# Fitting a nanobody to a monooxygenase

The nanobody in this run covered a patch of an antibiotic biosynthesis monooxygenase from Actinomycetota where helices lie beside strands, mixing greasy side chains with a few charged ones. All structures and binding outcomes here are computer predictions, and none was measured in an experiment.

Target sequence: MSGRIMFATMKTQPGKRAALVEAFAQMFESAAGEDGTLAYVLVEADDDPDTLYMWEHYTDQAAMDTHMASDALAALHGALGEYLADGGAVTGTIVRSI

Starting binder: QVQLQESGGGLVQAGGSLRLSCAASGRTSDLVSMGWFRQAPGKEREFVAAVTTKSGSTYYADSVKGRFTISRDNAKNTVFLQMNSLKPEDTAVYYCAGFTASFGISPGGKLFYWGKGTQVTVSS

Predicted starting complex, target first:
Amino acid sequence: MSGRIMFATMKTQPGKRAALVEAFAQMFESAAGEDGTLAYVLVEADDDPDTLYMWEHYTDQAAMDTHMASDALAALHGALGEYLADGGAVTGTIVRSI
Amino acid sequence: QVQLQESGGGLVQAGGSLRLSCAASGRTSDLVSMGWFRQAPGKEREFVAAVTTKSGSTYYADSVKGRFTISRDNAKNTVFLQMNSLKPEDTAVYYCAGFTASFGISPGGKLFYWGKGTQVTVSS
Repeated sequence: MSGRIMFATMKTQPGKRAALVEAFAQMFESAAGEDGTLAYVLVEADDDPDTLYMWEHYTDQAAMDTHMASDALAALHGALGEYLADGGAVTGTIVRSI
Repeated sequence: QVQLQESGGGLVQAGGSLRLSCAASGRTSDLVSMGWFRQAPGKEREFVAAVTTKSGSTYYADSVKGRFTISRDNAKNTVFLQMNSLKPEDTAVYYCAGFTASFGISPGGKLFYWGKGTQVTVSS
């Protein structure tokens, strides 16, 4: 598959990782209905109890823009503001996969 | 990069009102919502209210529902918080916040942008 990939790192406030994971539940329900969202993967870091990673795969930029404009993502504003200490993302294109 | 500038804080008696403003500048097209958080001394930062930039949907913490109203001036990328029926427990530094869905993929960008805060003090 080709398309747009996003990798994100989210550093949570101390002790808030599980709460942020739970807050994402409705976003995952919404993302499952997004035709252009091919993968939406939330990952807990093994050795850092306050770190989450996100891996996202979209068919194209328009699909990524649709996801990013969704009401479900905007509804995370409160949880992200309360639980997130820092975060960032990078994007890219798949070169090789199996 | 988004810059957020709050104004309108101050000292007010219980039962009174204040209106906070937050102007966004820079790459404001990256924002999917704007809103307000507050932090009282010795307490964790608390969500107050938010408005989405596309649909205009509003969200409120239970502690402020019916007393606070968030609104947005679409033409000026400005968000307002009308705070009515203020109580001493509303005393806090109020922070404007902007949320981006891009997780800061622009050079120097961030998932979440914060203003410097404005003090609201409600005397009994």

Numbering is sequential along each chain, without an antibody scheme. At the start, the binder's framework and CDR2 lay along the target helix bearing His77, while CDR3 reached over to the strand around Ala89. A script chose the mutations, each time building on the best design so far.

## 1. S102R/G104L/F112M

In CDR3, Ser102 grazed the target's Met6, Met68 and Ala89, Gly104 had no lasting contact, and Phe112 rested on the target's His77, Leu80 and Gly81. With these mutations, predicted affinity fell sharply. No reliable binding arrangement emerged, so contacts could not explain the loss.

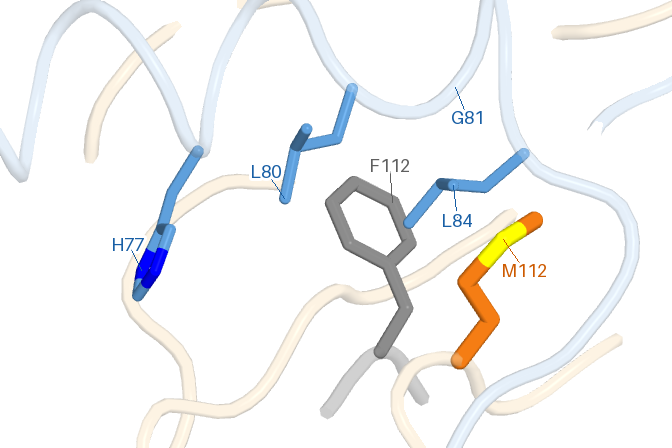
F112M near the target's His77, Leu80, Gly81 and Leu84, with the old side chain gray, the new one orange and target residues blue. Only one of the repeated predictions is pictured each time, with dashes for its possible hydrogen bonds; the description keeps to bonds found in a majority of the models.

## 2. S55L/A101E

Ser55 in CDR2 hydrogen-bonded to the target's Asp71, and Ala101 in CDR3 touched its Leu73. If these mutations were made, binding would probably be compromised. Leu55 only brushed the target's Ala69, and Glu101 lay against its Met68. Losing a hydrogen bond and putting charge beside a greasy residue were both plausible costs.

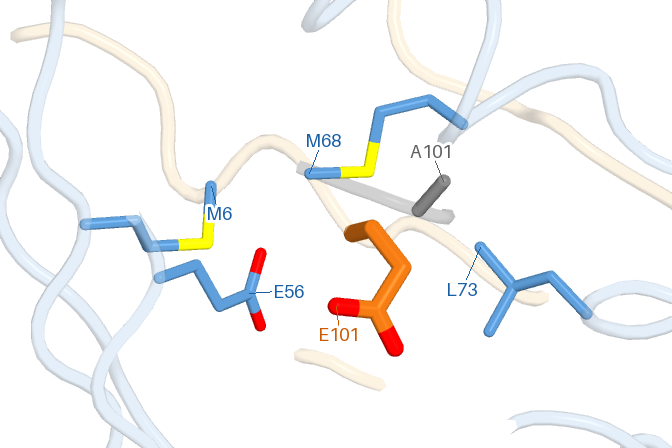
A101E with the target's Met6, Glu56, Met68 and Leu73.

## 3. M34I/F99I/F103E

Met34 in CDR1 skimmed the target's His77, and Phe99 in CDR3 covered its Leu73, His77 and Leu80. Phe103 sat among the target's Met6, Ala8, Met10 and Ala89, with a backbone hydrogen bond to the last. The trio produced weaker predicted binding.

The binder moved, Ile34 still skimmed His77, and Ile99 lost Leu73. Glu103 hydrogen-bonded to the target's Gln61 but approached its Asp65, likely trading hydrophobic contact for repulsion.

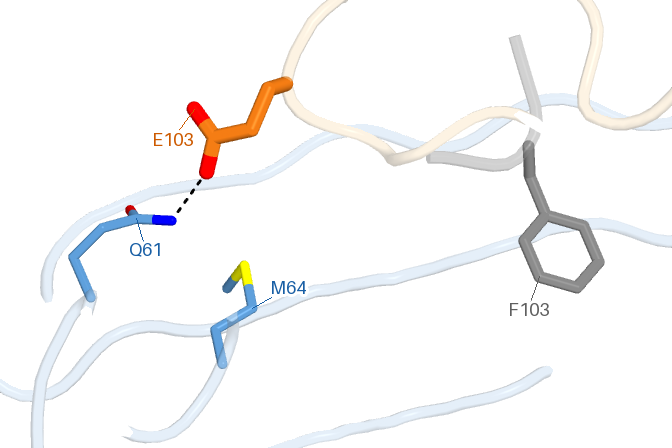
F103E with the target's Gln61 and Met64, the old binder laid onto the new pose.

## 4. M34V/F112L

Met34 was marginal to the interface, while Phe112 leaned on the target's His77, Leu80 and Gly81. When this pair went in, predicted affinity rose, and the mutant became the best design so far. Val34 made no lasting contact, and Leu112 only grazed Leu80 and Gly81. The contacts did not explain the gain, though smaller side chains may have let the loops settle better.

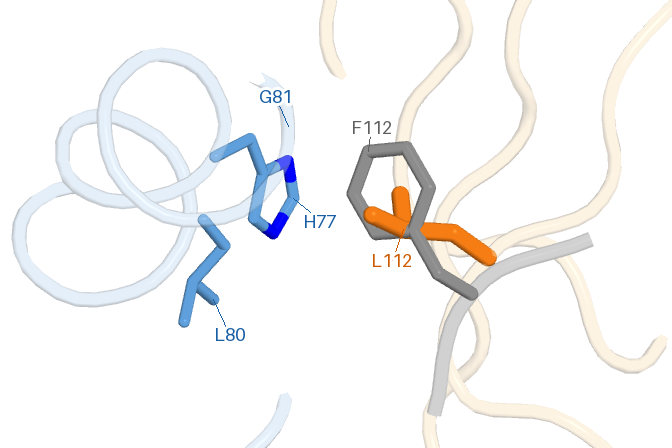
F112L with the target's His77, Leu80 and Gly81.

## 5. V32P/V34I/L112F

Val32 in CDR1 brushed the target's Met68 and His77, Val34 stood clear, and Leu112 grazed the target's Leu80 and Gly81. These mutations would probably impair binding. Phe112 regained its original contacts, Pro32 only brushed Met68, and Ile34 stayed clear. More contact was evidently not enough, and proline may also have constrained CDR1.

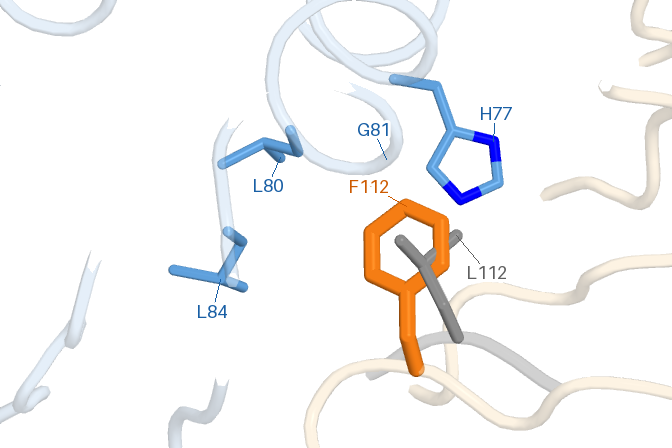
L112F with the target's His77, Leu80, Gly81 and Leu84.

## 6. S57A/I105F/L112N

Ser57 in CDR2 hydrogen-bonded to the target's Asp71, Ile105 in CDR3 lay on its Ala89 and Thr91, and Leu112 skimmed its Leu80 and Gly81. The result was much weaker predicted binding.

Ala57 could not keep the hydrogen bond, Phe105 only grazed Thr91, and Asn112 drifted toward the target's Leu84 and Gly87. The binder's Phe37 and Phe47 also stopped packing against the target's Glu82. These scattered losses probably added up.

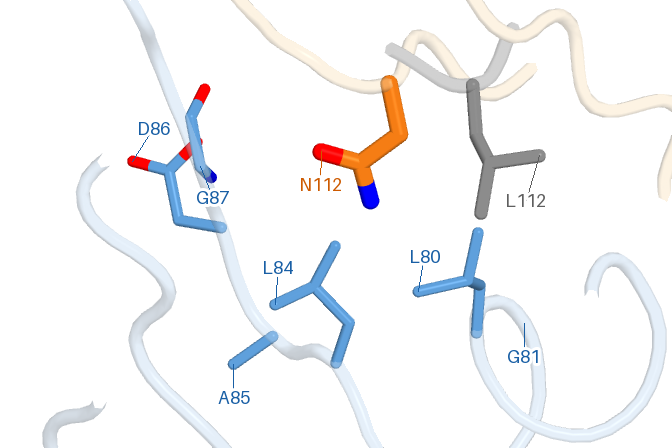
L112N with the target's Leu80, Gly81 and Leu84 through Gly87.

## 7. V32E/Y59W/F99Y

Val32 lightly touched the target's Met68 and His77. Tyr59 in CDR2 met its Ala75 and hydrogen-bonded to its Asp71 backbone, while Phe99 covered its Leu73, His77 and Leu80. With all three mutated, predicted affinity dropped steeply.

Glu32 pressed against Met68, Trp59 kept only Ala75, and Tyr99 lost Leu73. A carboxylate and a hydroxyl probably suited this greasy area poorly.

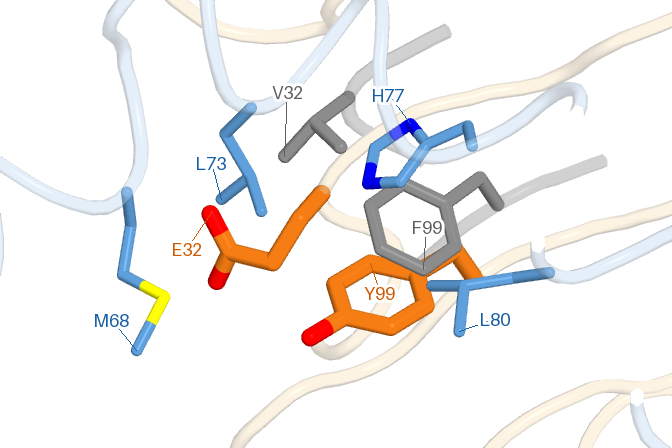
F99Y and V32E with the target's Met68, Leu73, His77 and Leu80.

## 8. T52F/S55A/F103W

Thr52 in CDR2 grazed the target's Asp71 and Ala74, Ser55 hydrogen-bonded to Asp71, and Phe103 held the target's Ala89 through packing and a backbone hydrogen bond. These mutations would probably damage binding badly.

Phe52 gained the target's Leu73, Ala74 and His77, but Ala55 lost touch and Trp103 left Ala89 for the target's Met68. The whole binder shifted, perhaps to accommodate the larger rings.

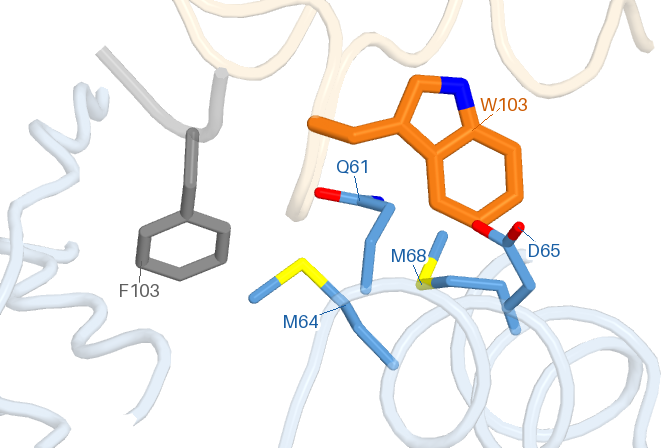
F103W with the target's Gln61, Met64, Asp65 and Met68, the old binder laid onto the new pose.

## 9. V32T/F99R

Val32 skimmed the target's Met68 and His77, and Phe99 rested across its Leu73, His77 and Leu80. This pair gave far weaker modelled binding. The complex was too uncertain to read, but burying arginine's charge between leucines was a likely liability.

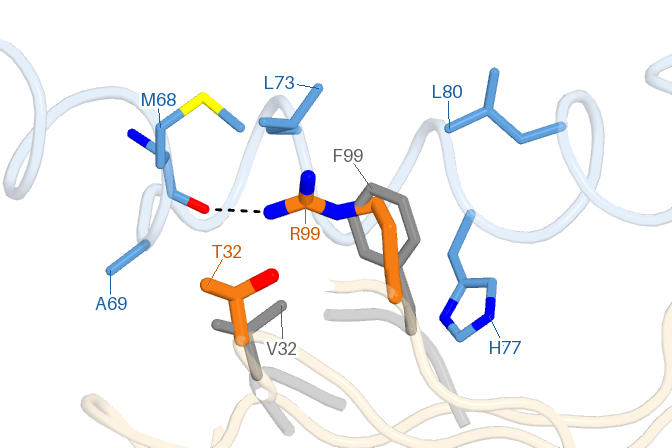
F99R and V32T with the target's Met68, Ala69, Leu73, His77 and Leu80.

## 10. K54D/S57H/G104R

Lys54 in CDR2 brushed the target's Ala69, Ser57 hydrogen-bonded to its Asp71, and Gly104 grazed its Ala89. When these were mutated, predicted affinity fell a long way. Asp54 and Arg104 found no steady partners, and His57 only skimmed Asp71. The lost hydrogen bond probably contributed, with the new charges offering nothing in return.

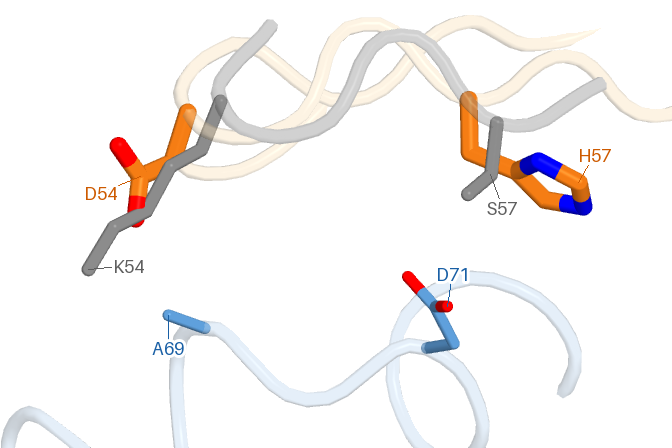
S57H and K54D with the target's Ala69 and Asp71.

## 11. F99I/G104Y

Phe99 spanned the target's Leu73, His77 and Leu80, while Gly104 just reached its Ala89. Binding would probably suffer from this pair. Tyr104 found the target's Met6, Met64 and Met68, but Ile99 again missed Leu73. That gap, or the loss of glycine's flexibility, may have outweighed the new contacts.

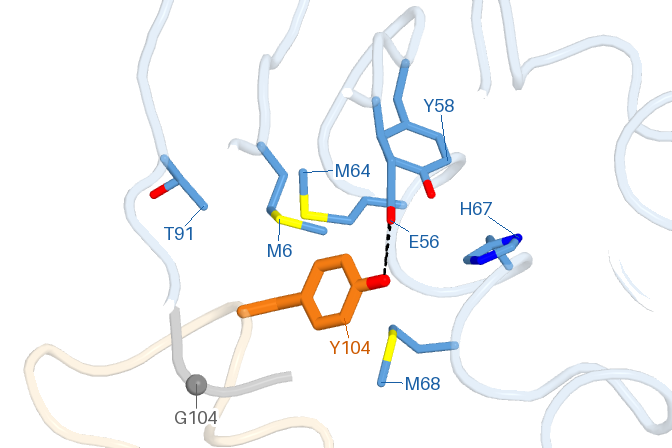
G104Y with target residues including Met6, Met64 and Met68, the old binder laid onto the new pose.

## 12. S57Q/A101L

Ser57 hydrogen-bonded to the target's Asp71, and Ala101 lightly touched its Met68. The mutations produced weaker computed binding. Leu101 nestled against the target's Met68 and Leu73, but Gln57 only brushed Asp71. As with alanine and histidine, the hydrogen bond vanished, suggesting that serine's short reach suited this spot.

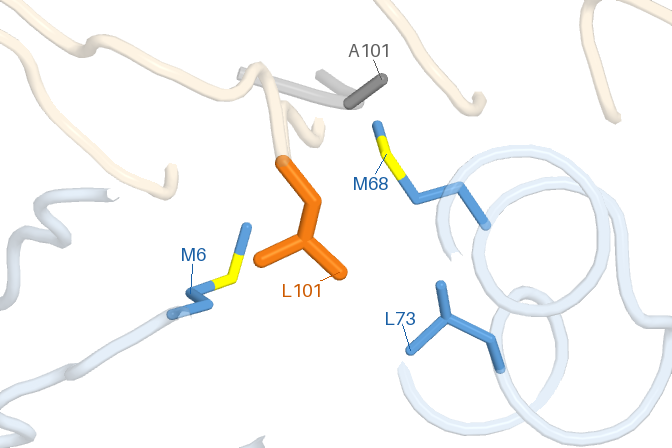
A101L with the target's Met6, Met68 and Leu73.

## 13. S33N/Y59L/L111W

Ser33 in CDR1 hydrogen-bonded to the target's His77, Tyr59 engaged its Asp71 backbone and Ala75, and Leu111 in CDR3 lay against its Leu84. With these substitutions, predicted affinity plunged. No trustworthy complex formed, leaving it unclear which of the disturbed contacts mattered.

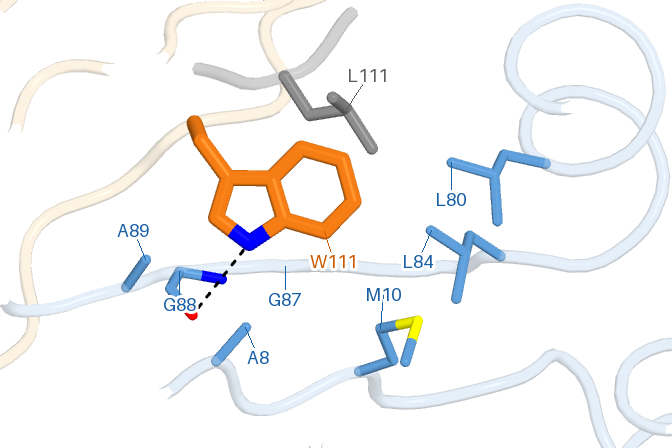
L111W with target residues including Met10, Leu80, Leu84 and Ala89.

## 14. T52F/F103I

Thr52 skimmed the target's Asp71 and Ala74, and Phe103 lay on its Ala89, backbone bonded to backbone. This pair would probably weaken binding.

Phe52 again reached the target's Leu73, Ala74 and His77, while Ile103 only grazed its Thr91. The binder shifted, and its Ser55 and Tyr59 lost their hydrogen bonds to Asp71. Every replacement of Phe103 had come with a shift, suggesting that it helped position the binder.

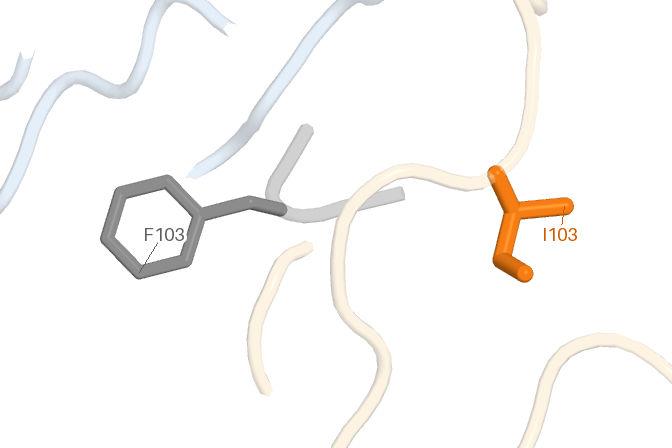
F103I, with the old binder laid onto the new pose and no target residue close enough to draw.

## 15. S33T/L112F

Ser33 hydrogen-bonded to the target's His77, and Leu112 brushed its Leu80 and Gly81. What followed was weaker predicted binding. Thr33 kept the bond, and Phe112 covered the target's Leu80, Gly81 and Leu84. However, the binder's Ser55 lost its bond to the target's Asp71, and Tyr59 left the target's Ala75. The added bulk may have unsettled CDR2.

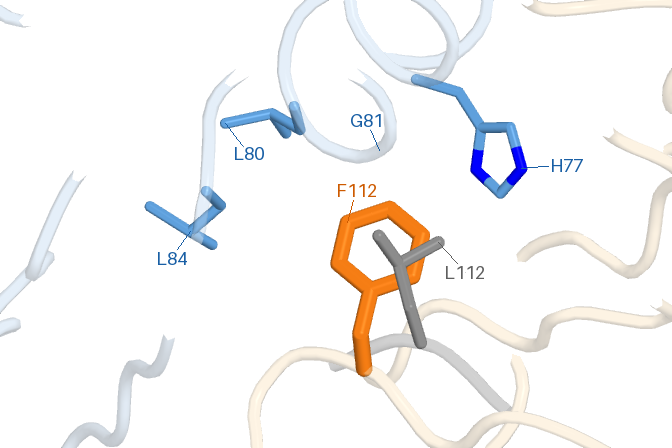
L112F with the target's His77, Leu80, Gly81 and Leu84.

## 16. K54S/Y59K/F99L

Lys54 grazed the target's Ala69, Tyr59 engaged its Asp71 backbone and Ala75, and Phe99 covered its Leu73, His77 and Leu80. When these mutations went in, predicted affinity rose, making this the best design so far.

Ser54 settled against Ala69, and Lys59 lay along the target's Ala74 and Ala75. Unlike isoleucine or tyrosine, Leu99 kept all of phenylalanine's partners. The binder's Val32 also closed onto Met68 and Leu73 of the target, and its Ala50 onto Ala74. A snugger fit seemed likely, though no single mutation could be credited.

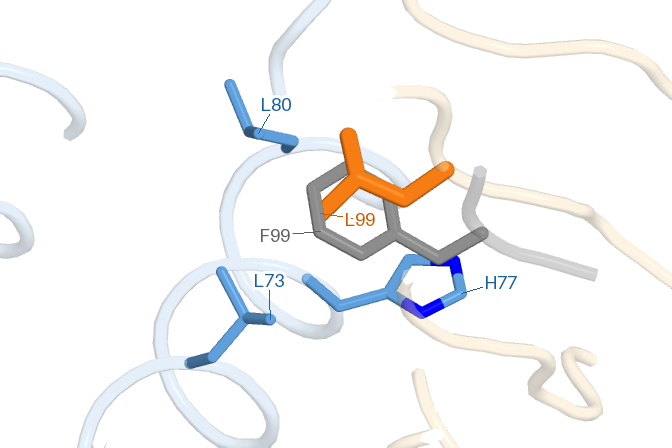
F99L with the target's Leu73, His77 and Leu80.

## 17. S33M/L99N

Ser33 touched and hydrogen-bonded to the target's His77, and Leu99 spanned its Leu73, His77 and Leu80. These mutations would probably compromise binding severely. The model found no dependable arrangement, plausibly because methionine lacked serine's hydroxyl and asparagine brought a polar amide to a hydrophobic spot.

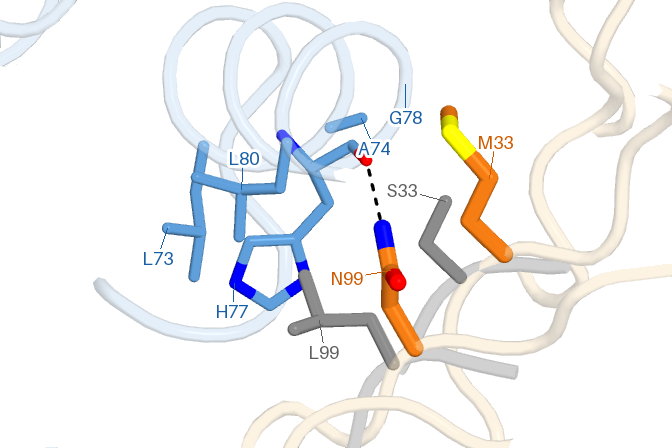
L99N and S33M with the target's Leu73, Ala74, His77, Gly78 and Leu80.

## 18. G98H/S102V

In CDR3, Gly98 skimmed the target's His77, and Ser102 sat against its Met6 and Ala89. The pair produced weaker predicted binding. Neither new residue held a contact, the binder moved, and its Ser33 lost the hydrogen bond to His77. Both positions may have had little room to spare.

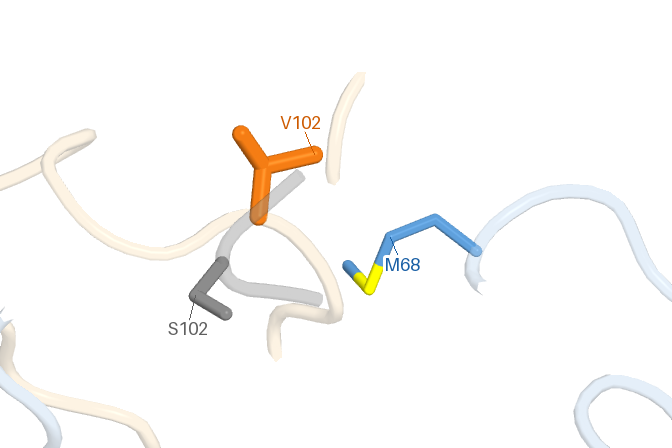
S102V with the target's Met68, the old binder laid onto the new pose.

## What this target wants

The best design overall was mutant 16, carrying M34V/K54S/Y59K/F99L/F112L. Its modelled interface was confident, and its predicted binding was far better than the starting design's.

Final binder: QVQLQESGGGLVQAGGSLRLSCAASGRTSDLVSVGWFRQAPGKEREFVAAVTTSSGSTKYADSVKGRFTISRDNAKNTVFLQMNSLKPEDTAVYYCAGLTASFGISPGGKLLYWGKGTQVTVSS

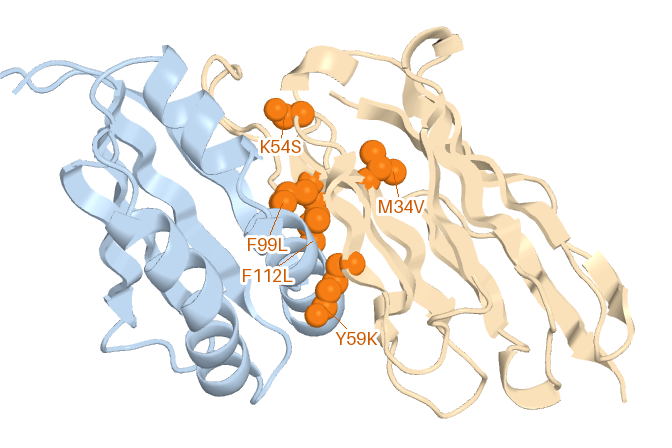
The final complex, with the target pale blue, the binder pale orange and side chains that differ from the start as orange spheres.

The predictions favored moderately sized hydrophobic side chains along the target's helix: binder Leu99 against Leu73, His77 and Leu80, and binder Leu112 against Leu80 and Leu84. They also favored keeping the binder's Phe103, which ended up among the target's Met6, Met64 and Met68, and its Leu111, against the target's Leu84, Gly87 and Gly88.

Around that core, the preferred binder residues were serines, with Ser33 hydrogen-bonding to the target's His77, Ser55 to its Ala69 backbone and Ser57 to its Asp71. The binder's framework, never mutated, laid Phe37, Phe47 and Trp114 along the helix. Salt bridges joined binder Glu44 to target Lys16, and binder Lys110 to target Asp86.

Mutations always came in groups, so the case against any one is inferred. Still, the predictions disfavored polar or charged side chains at binder positions 99 and 103, replacing those serines, and adding bulk at 52, 101, 102, 104 or 112, even when it created new contacts.